# Side-chain substitutions in a minibinder for an anti-sigma F factor antagonist

The starting design is an 88-residue minibinder that lays its first and third helices against a mostly helical patch on the anti-sigma F factor antagonist from Halobacteroidaceae. All structures and binding changes here are computed, not measured.

Target sequence: MELEIERVGVNLIVRIDGSLDLHTVDTLRKRIDEKLTGEVGIQNMILNLKNVDFIDSSGLGFIIGRYKQINNHGGKLKIINVNNSIKQVFELSGILKIVDVFTDEQEALQAV

Starting design: SPVVNFDFGASGLTEEERVDMGFELALHAFLALVEYGKLKGRGLDTSKVEAEMREYYEFLLSLERHVKNEEVKEIARHNREIYRKILQ

This is the structural model for those sequences.
């Protein structure tokens, strides 16, 4: 599992390579928390799931936790590059009611 | 699996607390649904997980009734409808 975090204006872009599951979510959360603690003015988070092929309930909990974290700042959680298997999990769980899904980073960065 | 008791109408709950409890319920409801699908697909006994799902169904109804946050209300409605189709 690899993680890249980049700031673009008020957006924190989180690029995940690996699974979102019980074995990975604690490390991901800690890395994101460290970055957010060190940054002033972050409003939104963009999760890039291009290289994520698997998610379990721990992964959904991770996404919900990020939603609550960003929502506490009045911001939006956005998700990009969701493949069909992950989309099915999002549809089944109802997660699409709390996150905005976009095709790519440019679209997500431009959205309101 | 243990069923977490959810009382969304409890006196003194804030809307923020109700929203947090609602997300917790949604995760439990999704986990039960996944377990049901696994057991069903393998031809195994589903009666225990179905009993849990019937409890979550009632909790989802209660969440939908009491929560004001429209996004969480939509999650509750979404999960309840899936459950309704399975549980008849």
């Amino acid at each position: 599992m690899e993680l890249e975090i980049e700031r673009v204006g008020v957006n924190l872009i989180v690029r995940i390579d690996g699974s979102l599951d019980l074995h990975t979510v604690d490390t991901l959360r800690k890395r994101i928390d460290e970055k957010l603690t060190g940054e002033v003015g972050i409003q939104n988070m963009i999760l890039n799931l291009k290289n994520v092929d698997f998610i379990d309930s721990s992964g959904l909990g991770f996404i919900i936790g990020r939603y609550k974290q960003i929502n506490n700042h009045g911001g939006k959680l956005k998700i990009i590059n969701v493949n069909n298997s992950i989309k099915q999990v999002f549809e089944l769980s109802g997660i699409l009611k709390i996150v905005d899904v976009f095709t790519d980073e440019q679209e997500a960065l431009q959205a309101v | 699996s243990p069923v977490v008791n959810f009382d969304f109408g409890a006196s003194g709950l804030t809307e923020e607390e109700r929203v947090d409890m609602g997300f917790e319920l949604a995760l439990h409801a999704f986990l039960a649904l996944v377990e049901y699908g696994k057991l069903k697909g393998r031809g195994l006994d589903t009666s225990k997980v179905e009993a849990e799902m019937r409890e979550y169904y009632e909790f989802l109804l209660s969440l939908e009734r009491h929560v004001k946050n429209e996004e969480v209300k939509e999650i509750a409605r979404h999960n309840r409808e899936i459950y309704r189709k399975i549980l008849q």

From the binder's first helix, Phe23, Leu27, Phe30 and Leu33 cover a hydrophobic target surface that includes Leu60, Ile64 and Leu92, while Asp20 forms a salt bridge with target Lys68. From the third helix, Glu71 hydrogen-bonds to target Tyr67, and His78 and Asn79 to the target backbone between Glu91 and Ser93.

1. Is binding impaired by changing binder glutamate 71 to aspartate? No, it is predicted to improve. The shorter acid keeps the hydrogen bond to target Tyr67 and the contact with Ile98, and now also rests against that tyrosine, which suggests a closer fit. Along the same helix, binder Ile75 shifts from target Lys97 to Ile98, His78 picks up Lys97, and Ile82 leaves target Leu92. Asp71 is carried forward.

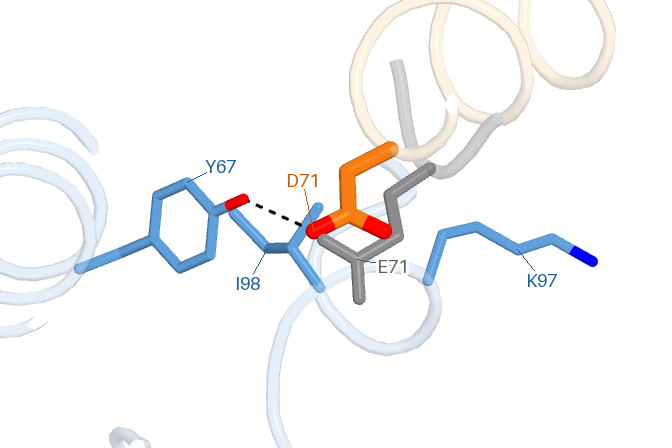
Glutamate 71 to aspartate, with the old side chain gray, the new one orange, and target Tyr67, Lys97 and Ile98 blue. The close-ups each come from a single predicted structure, whose polar contacts are dashed; the text goes by what most predictions agree on, which may be fewer bonds.

2. Does changing phenylalanine 30 to arginine and leucine 31 to phenylalanine improve binding? No, it is a large predicted regression, and the mutant cannot be placed reliably. Phe30 normally sits among target Leu60, Val89, Leu92 and Ser93, and Leu31 touches target Ser57. Burying a charge in that greasy patch is probably costly, though either substitution could contribute.

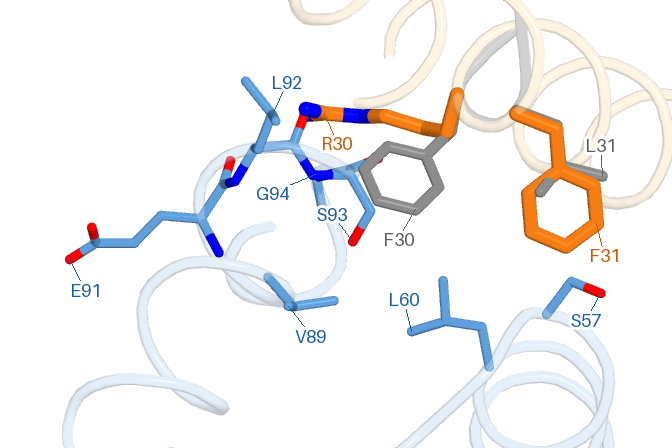
Phenylalanine 30 to arginine and leucine 31 to phenylalanine, overlaid on the earlier pose near target Ser57, Leu60 and Leu92.

3. Is affinity likely to rise or fall with phenylalanine 30 to arginine and histidine 78 to serine? It is predicted to fall sharply, with no dependable pose. The phenyl ring is again missing, and serine is probably too short to copy His78's hydrogen bonds to the backbone of target Glu91 and Leu92. Suspicion falls on Arg30, but it has not been isolated.

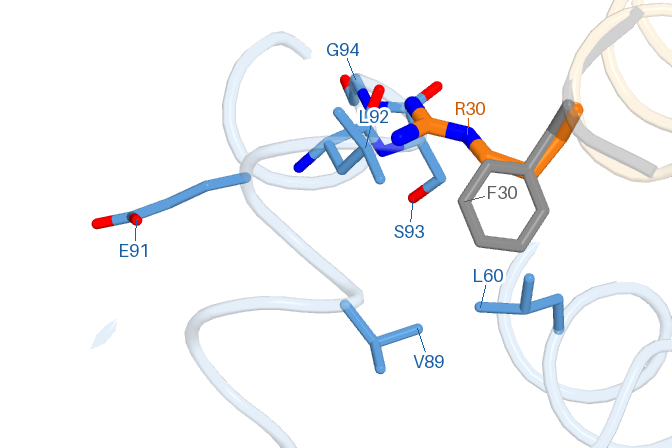
Phenylalanine 30 to arginine, overlaid on the earlier pose near target Leu60, Val89 and Leu92.

4. What is the verdict on leucine 27 to isoleucine with isoleucine 75 to arginine? Strongly detrimental in the prediction, which leaves the docking uncertain. In the best design so far, Leu27 lies against target Leu60 and Ile64, and Ile75 against target Ile98. Branching nearer the backbone may spoil the first fit, and a long charged side chain the second.

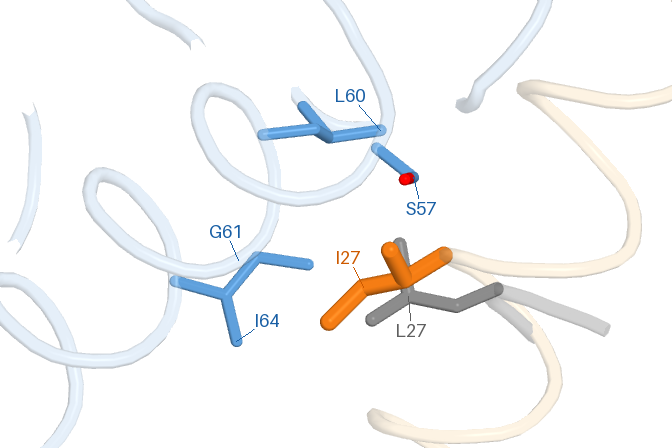
Leucine 27 to isoleucine beside target Leu60, Gly61 and Ile64.

5. How do aspartate 20 to glycine and leucine 31 to phenylalanine affect the bound state? The modelled complex is greatly destabilised. Phe31 reaches beyond target Ser57 to Asp56 and Leu60, but the salt bridge to target Lys68 disappears and binder Asp71 no longer rests on target Tyr67. The lost charge pair, glycine's tendency to loosen helices and the bulky ring are all possible causes.

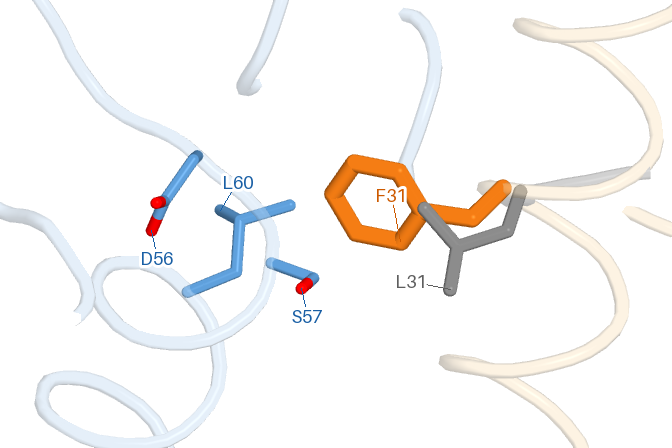
Leucine 31 to phenylalanine beside target Asp56, Ser57 and Leu60.

6. Is binding impaired by asparagine 69 to tyrosine with histidine 78 to isoleucine? Yes, the predicted loss is severe, and no clear binding mode emerges. Asn69 is a loop residue without a lasting target contact, so position 78 is the likelier cause: isoleucine's side chain cannot hydrogen-bond to the backbone of target Glu91 and Leu92.

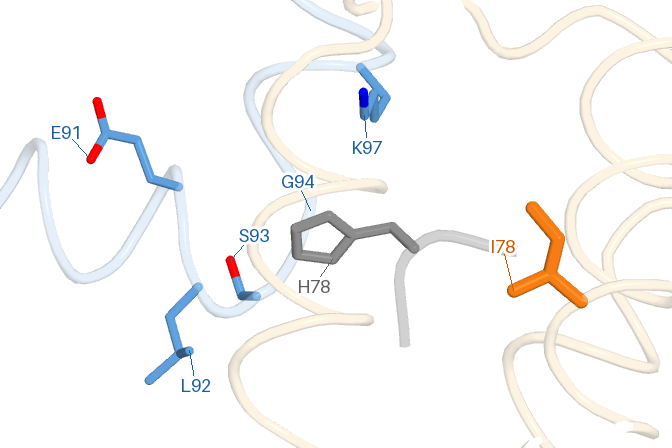
Histidine 78 to isoleucine, overlaid on the earlier pose near target Glu91, Leu92, Gly94 and Lys97.

7. Does the mutant with aspartate 20 to tyrosine and phenylalanine 23 to methionine represent an improvement? No, computed binding is far worse, and the binder's placement is unresolved. It removes both the acid that pairs with target Lys68 and the ring lodged among target Ile64, Tyr67, Lys68 and Ile98, plausibly loosening that whole end of the interface.

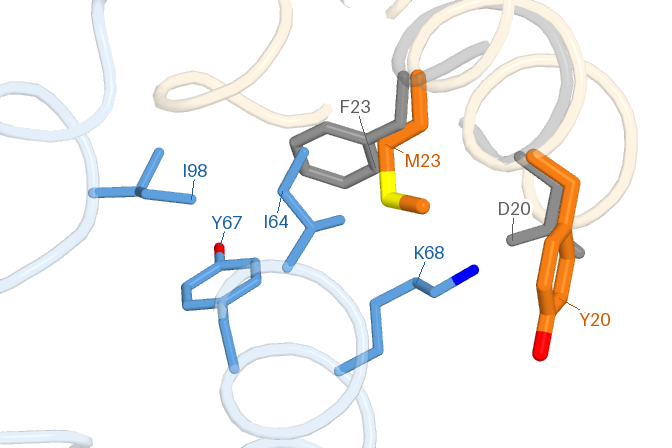
Aspartate 20 to tyrosine and phenylalanine 23 to methionine, overlaid on the earlier pose near target Ile64, Tyr67, Lys68 and Ile98.

8. Is leucine 31 to methionine likely to gain or lose affinity? Neither, as predicted affinity holds. Methionine touches target Ser57 just as leucine does, and a similarly sized nonpolar side chain seems to offer the serine nothing new. The best design so far keeps leucine.

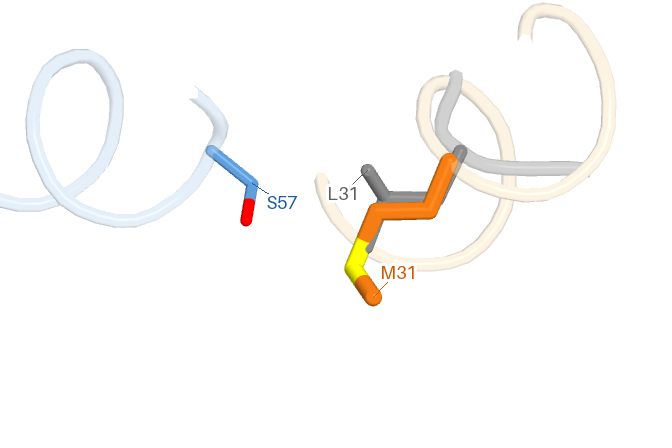
Leucine 31 to methionine beside target Ser57.

9. What is the verdict on phenylalanine 23 to valine with phenylalanine 30 to leucine? Highly detrimental to predicted binding. The binder adopts a different pose, with Val23 against target Ser57 and Leu60, and Leu30 against target Tyr67 and Ile98, former partners of Phe23. Both replacements are hydrophobic, so the size and shape of one or both rings probably help set the orientation.

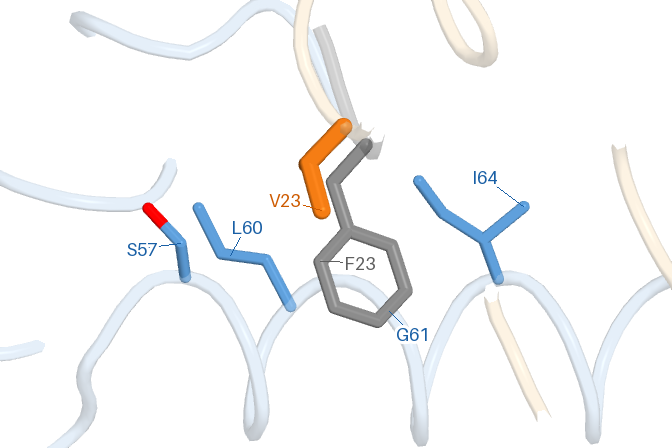
Phenylalanine 23 to valine, with the old binder overlaid on the new pose near target Ser57, Leu60 and Ile64.

10. What happens to the bound state with phenylalanine 23 to glutamine and aspartate 71 to threonine? It is predicted to be much less stable, with no trustworthy pose. Both original residues contact target Tyr67 and Ile98. Polar glutamine is probably a poor substitute for the ring, and threonine may miss the hydrogen bond to the tyrosine.

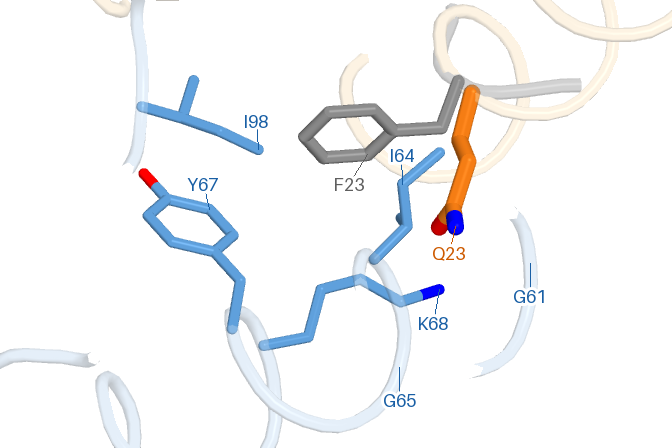
Phenylalanine 23 to glutamine, overlaid on the earlier pose near target Ile64, Tyr67, Lys68 and Ile98.

11. Is binding impaired by glycine 37 to arginine with lysine 68 to serine, both on the binder? No, predicted binding is preserved. Arg37 reaches from the first helix to target Leu92, where glycine has no regular contact, while loop position 68 stays disengaged. The added contact brings no evident benefit, and neither substitution is kept.

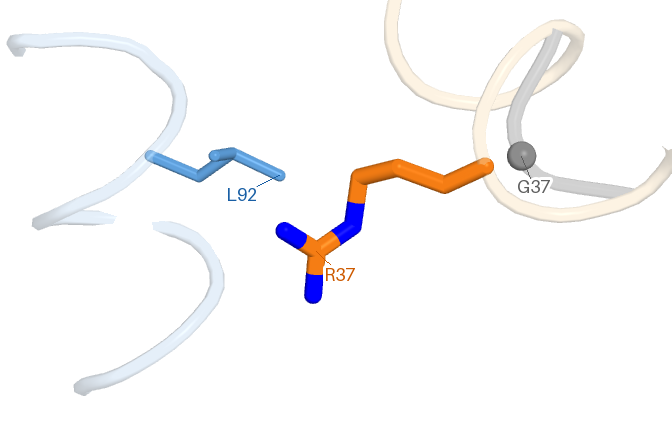
Glycine 37 to arginine beside target Leu92.

12. Does changing leucine 31 to aspartate and glutamate 74 to alanine improve binding? Yes, the predicted improvement is large. Where leucine only touches target Ser57, Asp31 hydrogen-bonds to it, and Ala74 retains the contact with target Lys97. Binder Leu27, Phe30 and Ile75 gain contacts with target Gly61, Ser57 and Lys97, respectively. A polar partner for the serine may seat the first helix better, although alanine, which favors helices, could also contribute. Both substitutions join the best design so far.

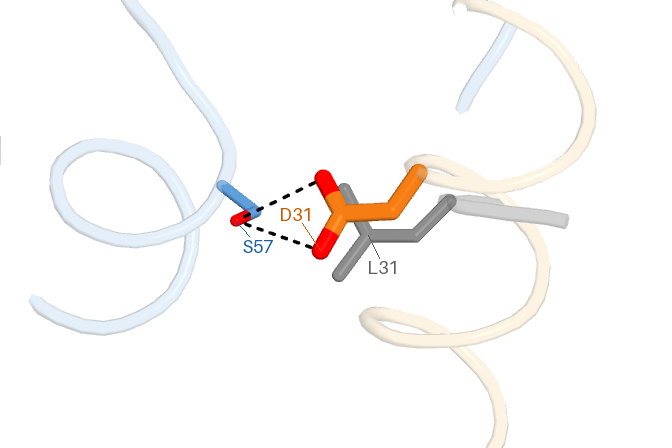
Leucine 31 to aspartate beside target Ser57.

13. Is affinity likely to rise or fall with leucine 27 to asparagine and aspartate 31 to asparagine? A steep fall is predicted. Asn31 still hydrogen-bonds to target Ser57, but Asn27 only grazes target Ser57, Leu60 and Gly61 and loses Ile64. Binder Ile75 also leaves target Lys97. Lost hydrophobic packing at 27 is the simplest explanation, though removing the charge at 31 may matter too.

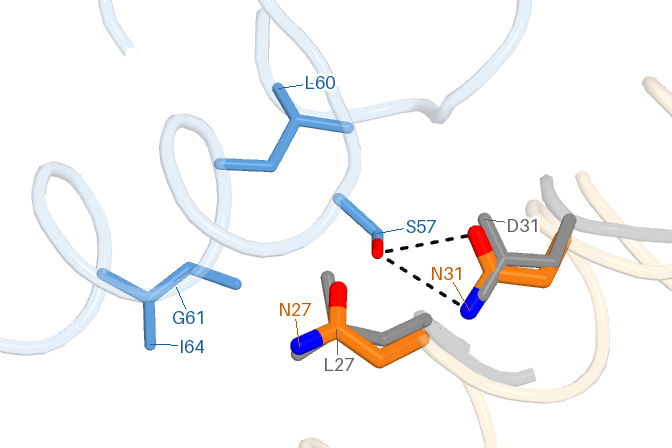
Leucine 27 and aspartate 31 each to asparagine, beside target Ser57, Leu60, Gly61 and Ile64.

14. What is the verdict on phenylalanine 23 to methionine alone? Detrimental, by prediction. Methionine keeps target Ile64 and Ile98 but loses Tyr67 and Lys68. This single substitution isolates position 23, and suggests that a broad, flat ring spans the site in a way that a slender chain cannot.

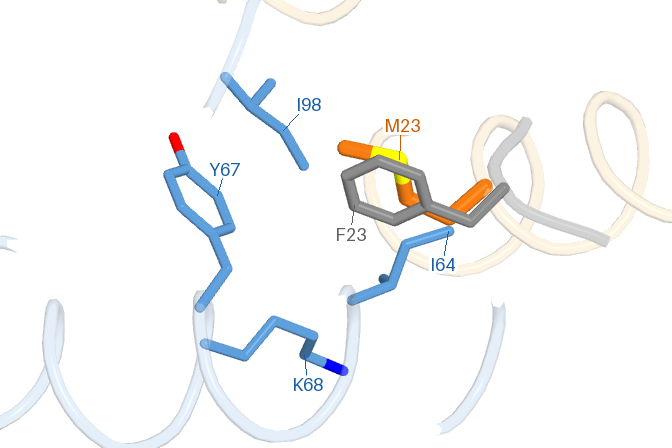
Phenylalanine 23 to methionine beside target Ile64, Tyr67, Lys68 and Ile98.

15. How does valine 4 to proline affect the bound state? Its computed stability is essentially unaltered. Neither residue engages the target from this loop near the binder's N-terminus, which probably explains the indifference. Valine stays.

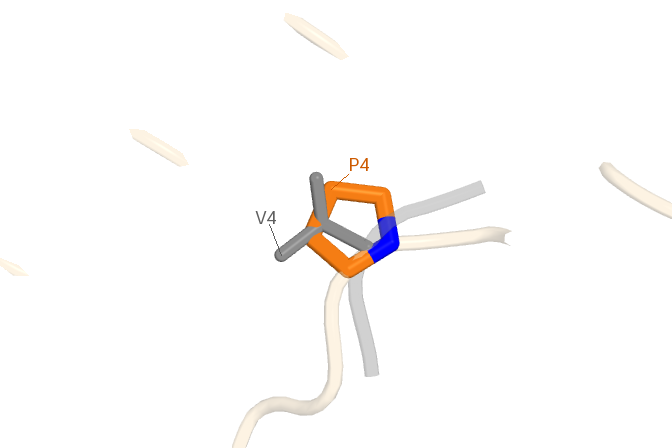
Valine 4 to proline, with no target residue near enough to draw.

16. Is binding impaired by phenylalanine 59 to glutamine with asparagine 79 to leucine? No, predicted binding is enhanced. Position 79 trades a hydrogen bond to the backbone of target Ser93 for packing against that residue. Binder His78 adds a hydrogen bond to the backbone of target Gly94, Asp71 regains packing with target Tyr67 that it lost in mutant 12, and Ile75 leaves target Lys97. Leucine may help the third helix settle, but Gln59, on the second helix and out of contact, could act indirectly. Both are kept.

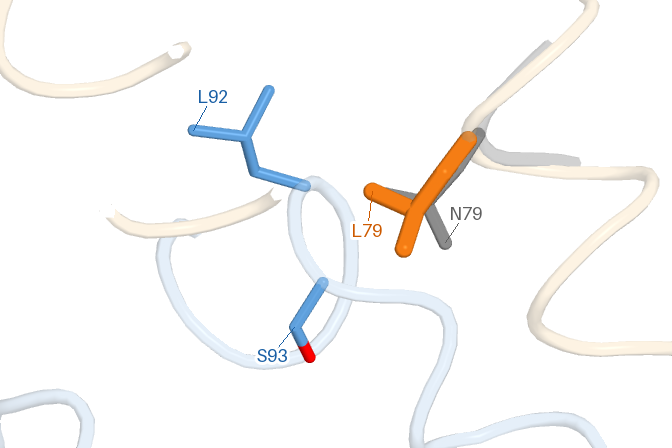
Asparagine 79 to leucine beside target Leu92 and Ser93.

17. Does changing binder lysine 68 to glutamate improve binding? No, predicted binding is neither better nor worse. This loop position has no persistent target contact with either charge, consistent with its tolerance of serine earlier. Lysine stays.

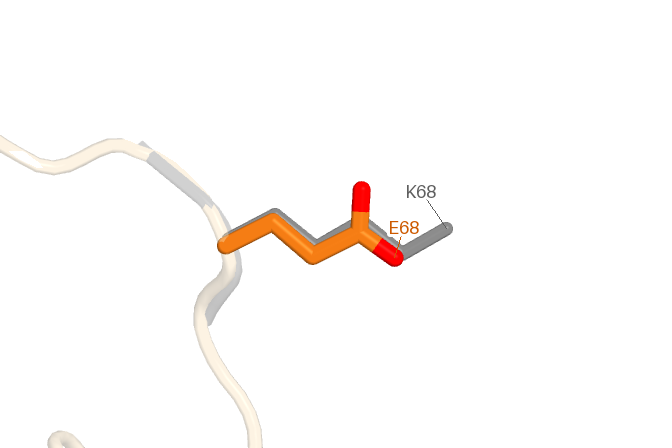
Binder lysine 68 to glutamate, with no target residue near enough to draw.

The best design overall is mutant 16, which differs from the start by Asp31, Gln59, Asp71, Ala74 and Leu79. It is predicted to bind far better than the start, and its interface is modelled with confidence.

Final design: SPVVNFDFGASGLTEEERVDMGFELALHAFDALVEYGKLKGRGLDTSKVEAEMREYYEQLLSLERHVKNEDVKAIARHLREIYRKILQ

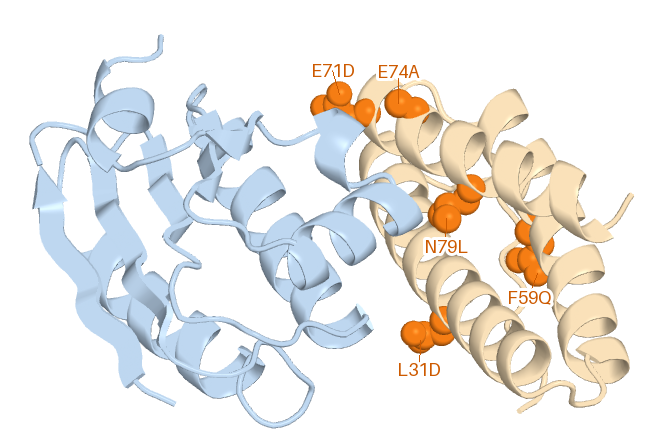
The final complex, with the target pale blue, the binder pale orange and side chains that differ from the start as orange spheres.

For this target, the predictions favor a hydrophobic stripe on the binder's first helix: Phe23 across target Ile64, Tyr67 and Ile98, Leu27 over Leu60 and Ile64, and Phe30 against Leu60, Val89 and Leu92. The evidence is most direct for Phe23, since the other two change only in pairs. Around the stripe, the preferred design places short acids, with Asp20 facing target Lys68, Asp31 facing Ser57 and Asp71 facing Tyr67. Its third helix offers His78 to the target backbone around Glu91 to Gly94, flanked by nonpolar residues at 74, 75 and 79. Of the gains, only Asp71's is traced to a single substitution.

The predictions disfavor mutants that shrink the stripe's rings, put polar or charged groups into it, or remove Asp20 or His78, although most of those losses involve a second substitution. The changes tried at binder loop positions 4 and 68 make little predicted difference.